Target, a Panacea domain-containing protein from Actinoplanes: MTASAHDIAAEIRRRLPGVGKKKLHKLLYYAHGHHLADLGTPLFSENVRAWRMGPVVGSLWQEEDRGEPAPEPHELGEAELNSIGYTISRYGNLTGNDLERFSHTEEPWIVSRRSYAEGGSDRISNDLIRDFFRRIDEDDDEAGAPREVIRDWLSATRPSANPPLGTPTSREALVARLSVA

Starting minibinder, 72 residues: MSEKFLRLYIIALNELIKIMPSVRKAKEEGELNIDILSEALEKIENSNESVIKKIIKILEVLRDYAYLKKNQ

This is the structural model for those sequences.
């Protein structure tokens, strides 16, 4: 009943040809988290591990590093495809390094990394992931105002071939302008 | 940077990529990574401004950094 991480990875690679291994594993993690939050069941059966680079599906990573042939992927249901599609829409424009940085700020990795440093397992439990992503979903349900602000700003910011007058011409000037505020 | 603030960054980035080719190109070239933007983003986060003003400043940072790259 529960898909394998191989099945999910195959679908992500189909939608994002050439996706790097770090980014793939972060997308696996975020898809799994949103699936747990929305449906209460795991997206895939494999464990998520709190590696230094953030959450990964350790068994899948190691199997691919060893060159083990992937099993033929099974077809995914609507629920799995929806979780993958949502995740790619939300996170797909981020790099693997961006996603690593995000995961390092989030409770599931932080708690599990601390536990590992104290002699425990590096496994990130599905309960911890589900509870965290449910909190994200509750916060996002109230995120309509940010999107309206962005849409209004884009409508008011007429496109031109050149930046507006007064646009900073160096990174130092841009940062300095923020400091005055 | 907090997870909540970084989620505003995700939203802003995703909307700009749809509309502004310079932002899309800069992101593809790795010029809008959080590490590159971190000083600016931390100053925005730590300001006493409203969430609305912080969102606008994130949008301006993304646009202006992308422009700096375009002219190099």
């Amino acid at each position: 009943m529960t898909a394998s991480a191989h099945d999910i990875a195959a679908e992500i690679r189909r939608r994002l040809p050439g996706v790097g291994k770090k980014k793939l594993h972060k997308l696996l993690y975020y898809a799994h988290g949103h699936h747990l939050a929305d449906l209460g069941t795991p997206l895939f059966s494999e464990n998520v591990r709190a590696w230094r680079m953030g959450p990964v599906v350790g068994s899948l990573w190691q199997e691919e590093d060893r060159g083990e042939p992937a099993p033929e992927p099974h077809e995914l249901g609507e629920a799995e495809l929806n979780s993958i599609g949502y995740t790619i829409s939300r996170y797909g424009n981020l790099t693997g390094n961006d996603l690593e940085r995000f995961s390092h700020t989030e409770e599931p990795w932080i708690v599990s990394r601390r536990s590992y440093a104290e002699g425990g397992s590096d496994r990130i439990s599905n309960d911890l992931i589900r509870d965290f992503f449910r909190r994200i979903d509750e916060d996002d349900d109230e995120a309509g105002a940010p999107r309206e602000v962005i849409r209004d700003w884009l409508s008011a910011t007429r496109p031109s071939a050149n930046p507006p007058l007064g646009t900073p011409t160096s990174r130092e000037a841009l940062v300095a302008r923020l400091s005055v505020a | 940077m907090s997870e909540k603030f970084l989620r505003l960054y995700i939203i802003a980035l995703n909307e700009l990529i749809k509309i502004m080719p310079s932002v899309r190109k800069a992101k593809e070239e790795g010029e809008l990574n959080i590490d590159i933007l971190s000083e600016a983003l931390e100053k925005i986060e730590n300001s006493n401004e409203s969430v609305i003003k912080k969102i606008i400043k994130i949008l301006e940072v993304l646009r202006d950094y992308a422009y700096l790259k375009k002219n190099q």

The site spanned three parts of the target. Binder helix 1 and the start of helix 3 lay against a patch including R90, N93, D98, R101 and F102. Helices 1 and 4 met a hydrophobic stretch formed by P146, V149, I150 and W153, while helices 3 and 4 held the segment around R171, L174 and L178. Below, residues numbered up to 72 are the binder's and higher numbers are the target's. All structures and changes in binding were predictions of a computational model, not observations.

Step 1 combined L6E and I56A. L6 in helix 1 had rested against F102, and I56 in helix 4 against V149 and W153. Predicted binding was much weaker, and the binder could not be placed reliably. A charge beside an aromatic ring and the loss of hydrophobic bulk were both plausible causes. The starting design remained the current lead.

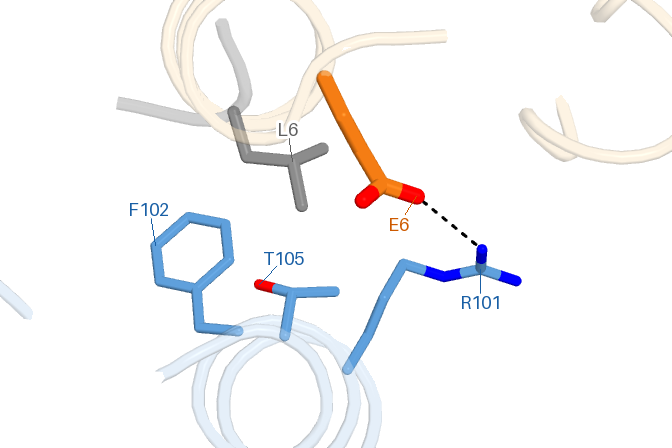
L6E beside target R101, F102 and T105, with the old side chain gray, the new one orange and target residues blue. Only one of the repeated predictions is pictured each time, with dashes for its possible hydrogen bonds; the text counts only contacts that most of the models share.

Step 2 paired E42P with K57Q. E42 in helix 3 had no consistent contact with the target, and K57 in helix 4 only grazed L178 and A181. The pair came out behind in the prediction and was dropped. Q57 still brushed A181, but the binder shifted, gaining contacts with L154 while I10 lost R90 and Y91. P42 stayed off the target, though it may have distorted its helix.

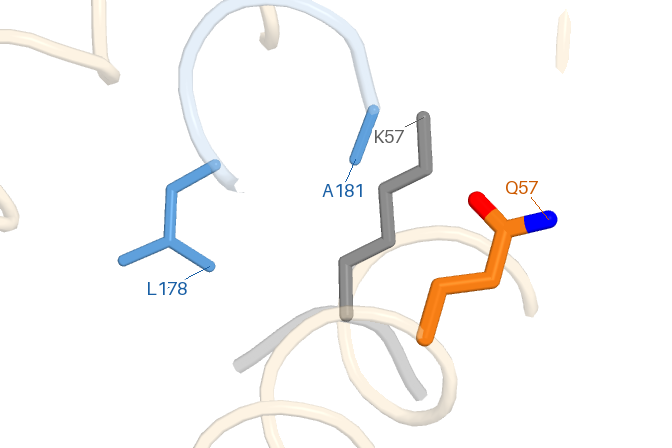
K57Q with target L178 and A181.

Step 3 made the substitution I55F in helix 4, where the isoleucine had touched P146, V149 and I150. The modelled interface improved, and this variant became the current lead. F55 met the same residues, probably covering that hydrophobic surface more fully with its ring. Elsewhere, E3 gained a salt bridge with R135, while L8, I11 and I56 each gave up some nonpolar contact.

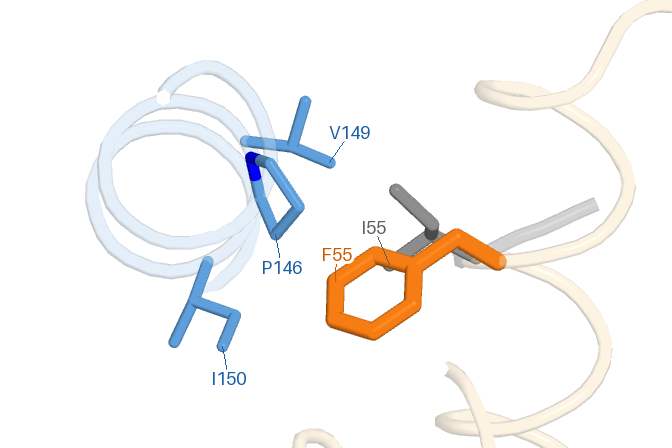
I55F with target P146, V149 and I150.

Step 4 introduced I34L at the start of helix 3. I34 had lain against D98 and R101, with a hydrogen bond from its backbone to D98. Computed binding went up, and L34 joined F55 in the current lead. Leucine kept those contacts and also reached F102, although the E3 salt bridge was lost. Branching one carbon farther from the backbone apparently fitted this spot better.

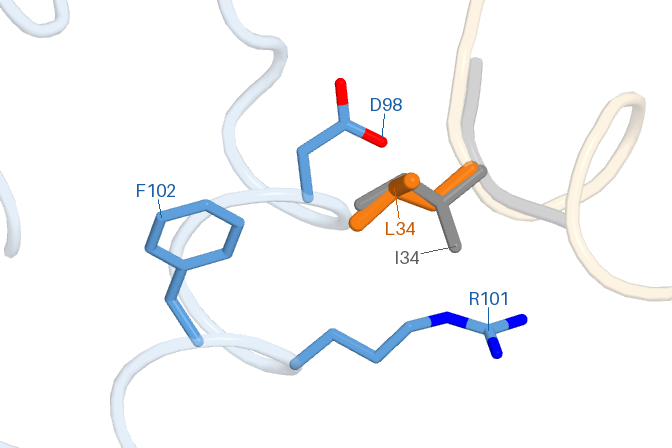
I34L with target D98, R101 and F102.

Step 5, L34Y, replaced that leucine amid D98, R101 and F102. The substitution was computed to be strongly unfavorable and was discarded. No dependable binding arrangement emerged, which suggested that the space was too tight for a large, rigid ring.

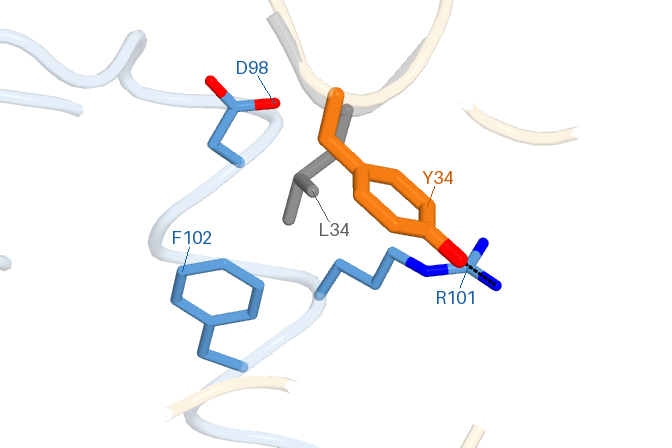
L34Y with target D98, R101 and F102.

Step 6 tested K43R in helix 3, where lysine had touched V175 and L178 and hydrogen-bonded to S179. Predicted binding was essentially unchanged, so K43 stayed. Arginine preserved these contacts and added a hydrogen bond to the V175 backbone. Either long, positive side chain seemed adequate, and the extra bond may merely have replaced one to water.

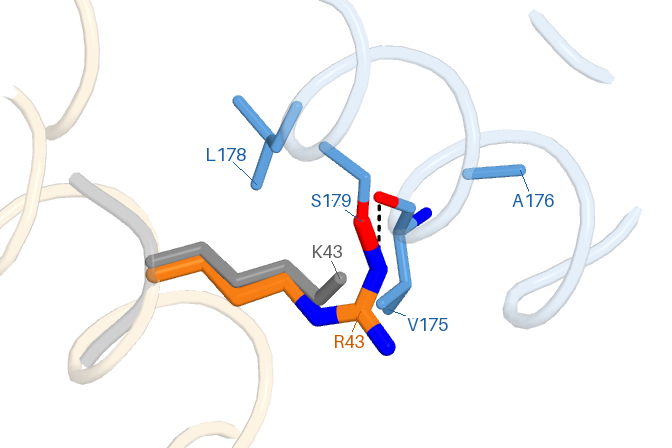
K43R with target V175, A176, L178 and S179.

Step 7 brought together E15D and E49R. E15 in helix 1 had leaned on I150, while E49, in a loop, made only glancing contact with A181. Computed binding fell sharply, and neither was kept. With no trustworthy placement, contacts could not explain the result. Aspartate's shorter reach and lower helix propensity, or the charge reversal at 49, might have been responsible.

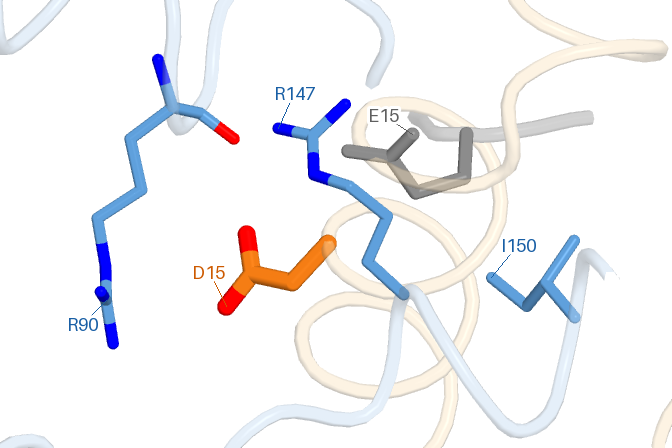
E15D laid onto the earlier design's pose, with target R90, R147 and I150.

Step 8 placed E60P in helix 4, where the glutamate had lain alongside W153. The variant came out far behind in the prediction and was set aside. P60 still touched W153, so the contacts offered no explanation. Proline lacks the amide hydrogen needed within a helix, making backbone strain the likely cost.

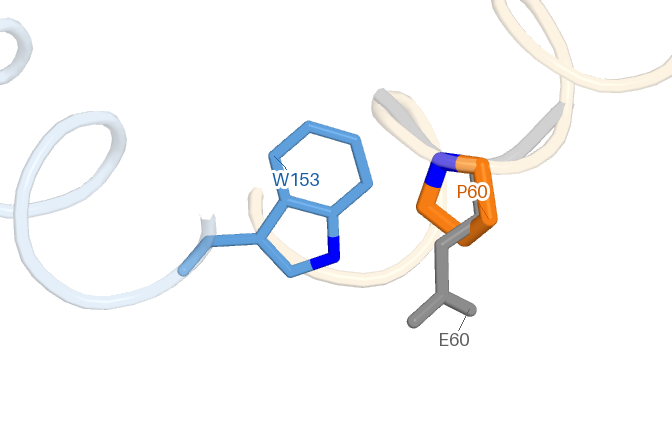
E60P with target W153.

Step 9, R63V, changed another helix 4 neighbor of W153. The modelled interface deteriorated greatly, and R63 was retained. Valine still met W153, but M20 lost that residue, and K43 and I44 lost L178. A short, β-branched side chain may have altered how the helices sat together on the target.

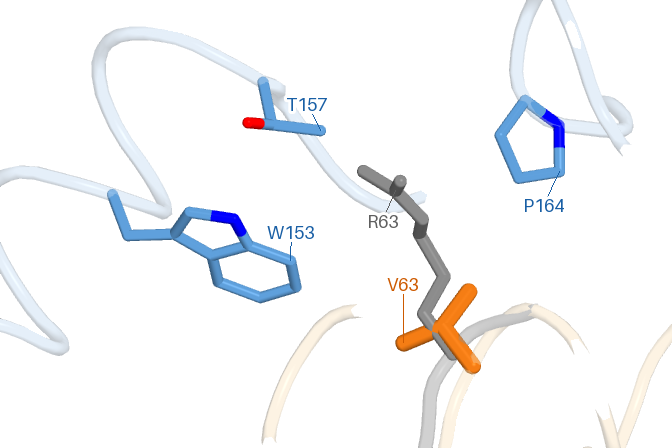
R63V with target W153, T157 and P164.

Step 10 combined K27Y with the reversion F55I. K27 in helix 2 had touched N93, and F55 had covered P146, V149 and I150. Predicted binding was far weaker, and the current lead stood. Y27 contacted L94, T95 and D98, hydrogen-bonding to D98 and the T95 backbone, while I55 kept the partners of F55. Meanwhile I10 lost R90 and Y91. Given step 3, removing the phenylalanine probably contributed, but the tyrosine's own effect was not isolated.

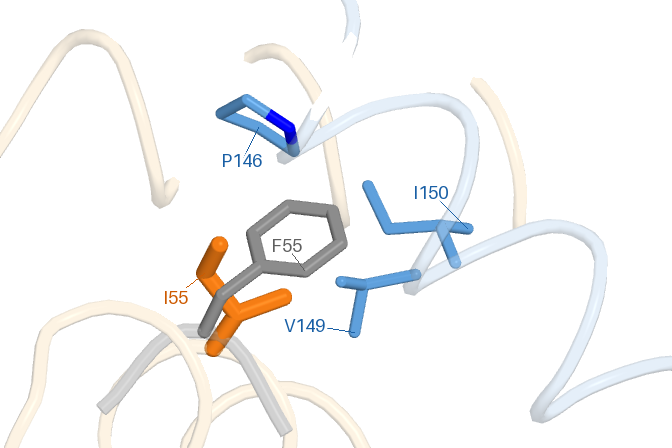
F55I with target P146, V149 and I150.

Step 11 made D35P early in helix 3, where the aspartate had formed a salt bridge with R101. Computed binding went down steeply, and D35 stayed. The variant had no well-defined position on the target. Proline could not pair with the arginine and may also have disturbed the backbone next to L34.

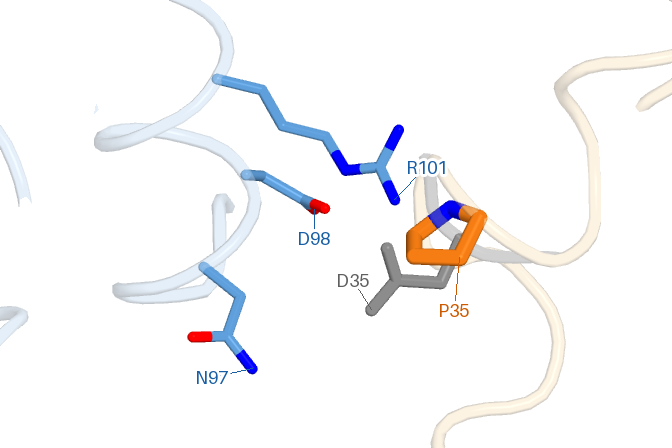
D35P with target N97, D98 and R101.

Step 12 joined I10V and E60H. I10 in helix 1 had nestled among R90, Y91, L94 and F102, and E60 had touched W153. The pair was computed to be highly unfavorable and was dropped. The complex was too uncertain to read new contacts from. Valine may have underfilled the pocket, though histidine at 60 could also have mattered.

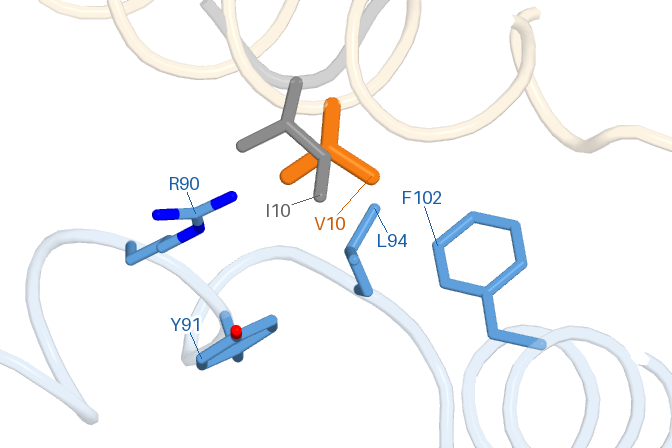
I10V with target R90, Y91, L94 and F102.

Step 13 coupled I10V with L34N, changing two residues that had shared F102, with L34 also meeting D98 and R101. This variant fell far behind the current lead in the prediction and was not kept. It could not be docked with confidence either. A smaller residue at 10 and a polar one at 34 plausibly stripped hydrophobic cover from F102, but their effects could not be separated.

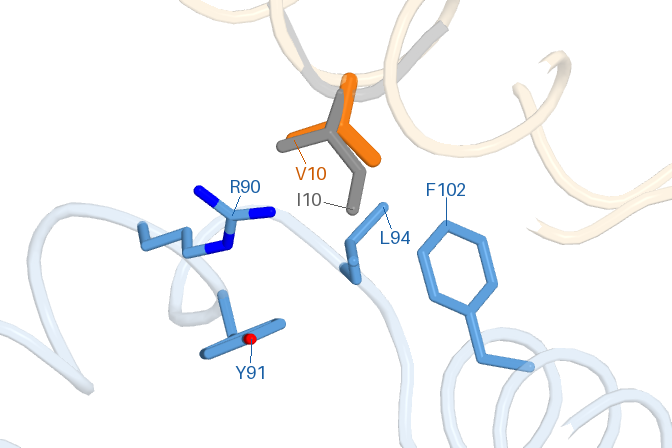
I10V laid onto the earlier design's pose, with target R90, Y91, L94 and F102.

Step 14 tried L34K alone, at the leucine's place among D98, R101 and F102. Predicted binding was much weaker, and leucine stayed. No reliable complex was obtained. Although lysine might have paired with D98, it would also have brought positive charge near R101 and the nonpolar F102. Taken together, the variants at 34 pointed to a need for a medium-sized aliphatic side chain.

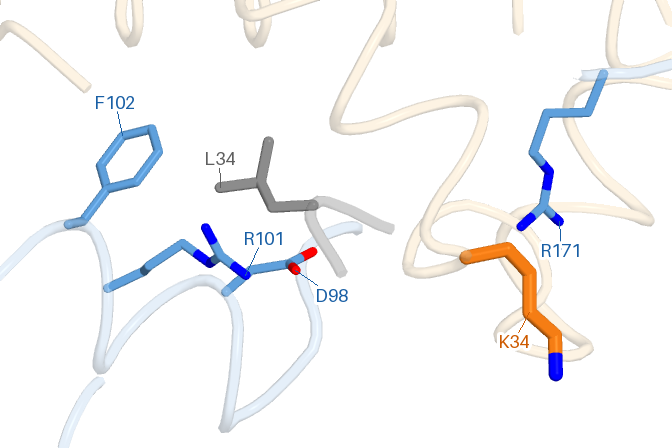
L34K laid onto the earlier design's pose, with target D98, R101, F102 and R171.

Step 15 combined E15I and K27R, at residues that had touched I150 and N93, respectively. The modelled interface deteriorated, and both were discarded. I15 still met I150, and R27 hydrogen-bonded to the N93 backbone. L16 and I52 gained hydrophobic contacts while I11 and M20 lost some, a mixed exchange that identified no clear cause.

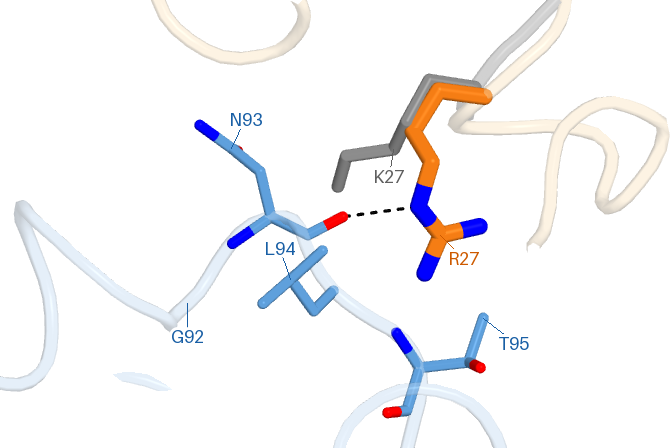
K27R with target G92, N93, L94 and T95.

Step 16 paired A40F with K69E. A40 in helix 3 had just reached V175 and L178, and K69 in helix 4 had sat near the similarly charged R171. Computed binding dropped by a wide margin, leaving the current lead in place. F40 contacted R171, L174, V175 and L178, while E69 found no lasting partner. New salt bridges appeared elsewhere, but D64 lost L174 and Y65 lost R171. The ring may have wedged this target segment away from helix 4, though the charge reversal could not be excluded.

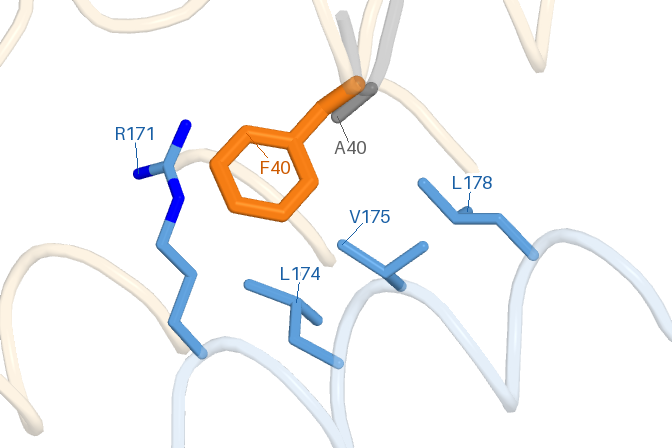
A40F with target R171, L174, V175 and L178.

Step 17 was Y67F near the end of helix 4, where tyrosine had rested on P163 and hydrogen-bonded to the S160 backbone. The two designs came out about level in the prediction, so Y67 was retained. Phenylalanine kept the P163 contact without the hydrogen bond, suggesting that the hydroxyl contributed little.

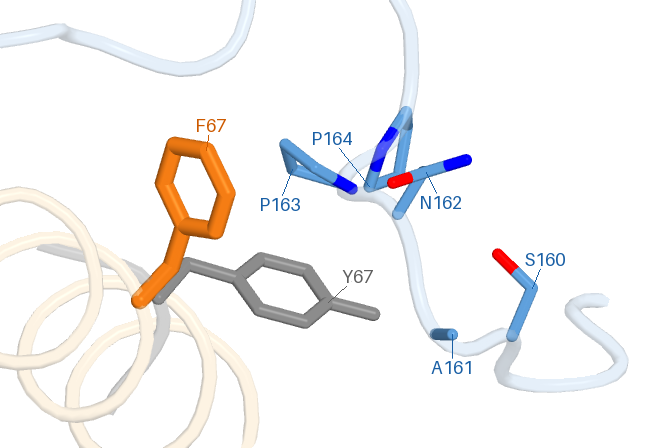
Y67F with the target stretch from S160 to P164.

Step 18 introduced L13Y and N33T. L13 in helix 1 had touched N93, and N33, in the loop before helix 3, had skimmed T95 and D98. Predicted binding was stronger, and both entered the current lead. Y13 lay against N93 and L94 and hydrogen-bonded to the N93 backbone, while T33 remained peripheral. E31 also gained a salt bridge with R171, and I52 regained V149. The tyrosine offered the more visible explanation, but neither substitution was tested alone.

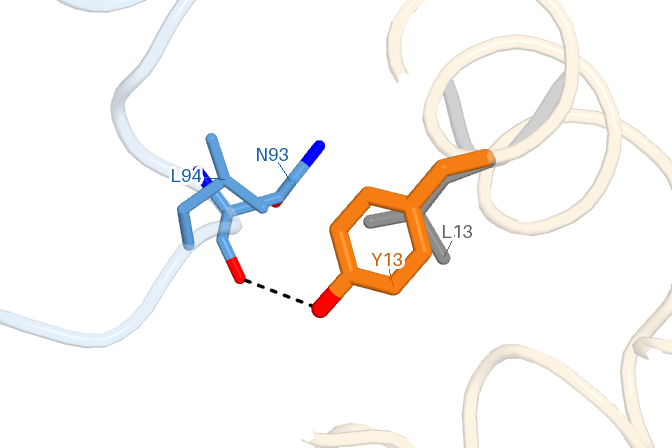
L13Y with target N93 and L94.

The best design carried L13Y, N33T, I34L and I55F. Its interface was modelled with confidence, and it came out far ahead of the start in the prediction.

Final sequence: MSEKFLRLYIIAYNELIKIMPSVRKAKEEGELTLDILSEALEKIENSNESVIKKFIKILEVLRDYAYLKKNQ

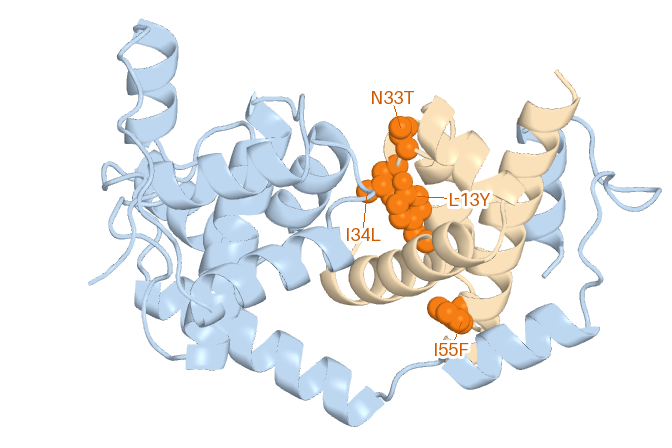
The final complex, with the target pale blue, the binder pale orange and side chains that differ from the start as orange spheres.

For this target, the predictions favored hydrophobic side chains of well-matched shape: phenylalanine at binder position 55 against P146, V149 and I150, and leucine at 34 against D98, R101 and F102. They also favored keeping D35 opposite R101, and E60 and R63 beside W153. Evidence from paired substitutions was less direct, but supported L6 and I10 around F102, I56 by V149, a small residue at 40, and tyrosine at 13 by the N93 backbone together with threonine at 33. Position 43 accepted lysine or arginine, and 67 tyrosine or phenylalanine. The predictions disfavored proline in the helices, aromatic or polar replacements at 34, and valine at 63. Added contacts alone did not ensure stronger predicted binding, especially when existing ones were displaced.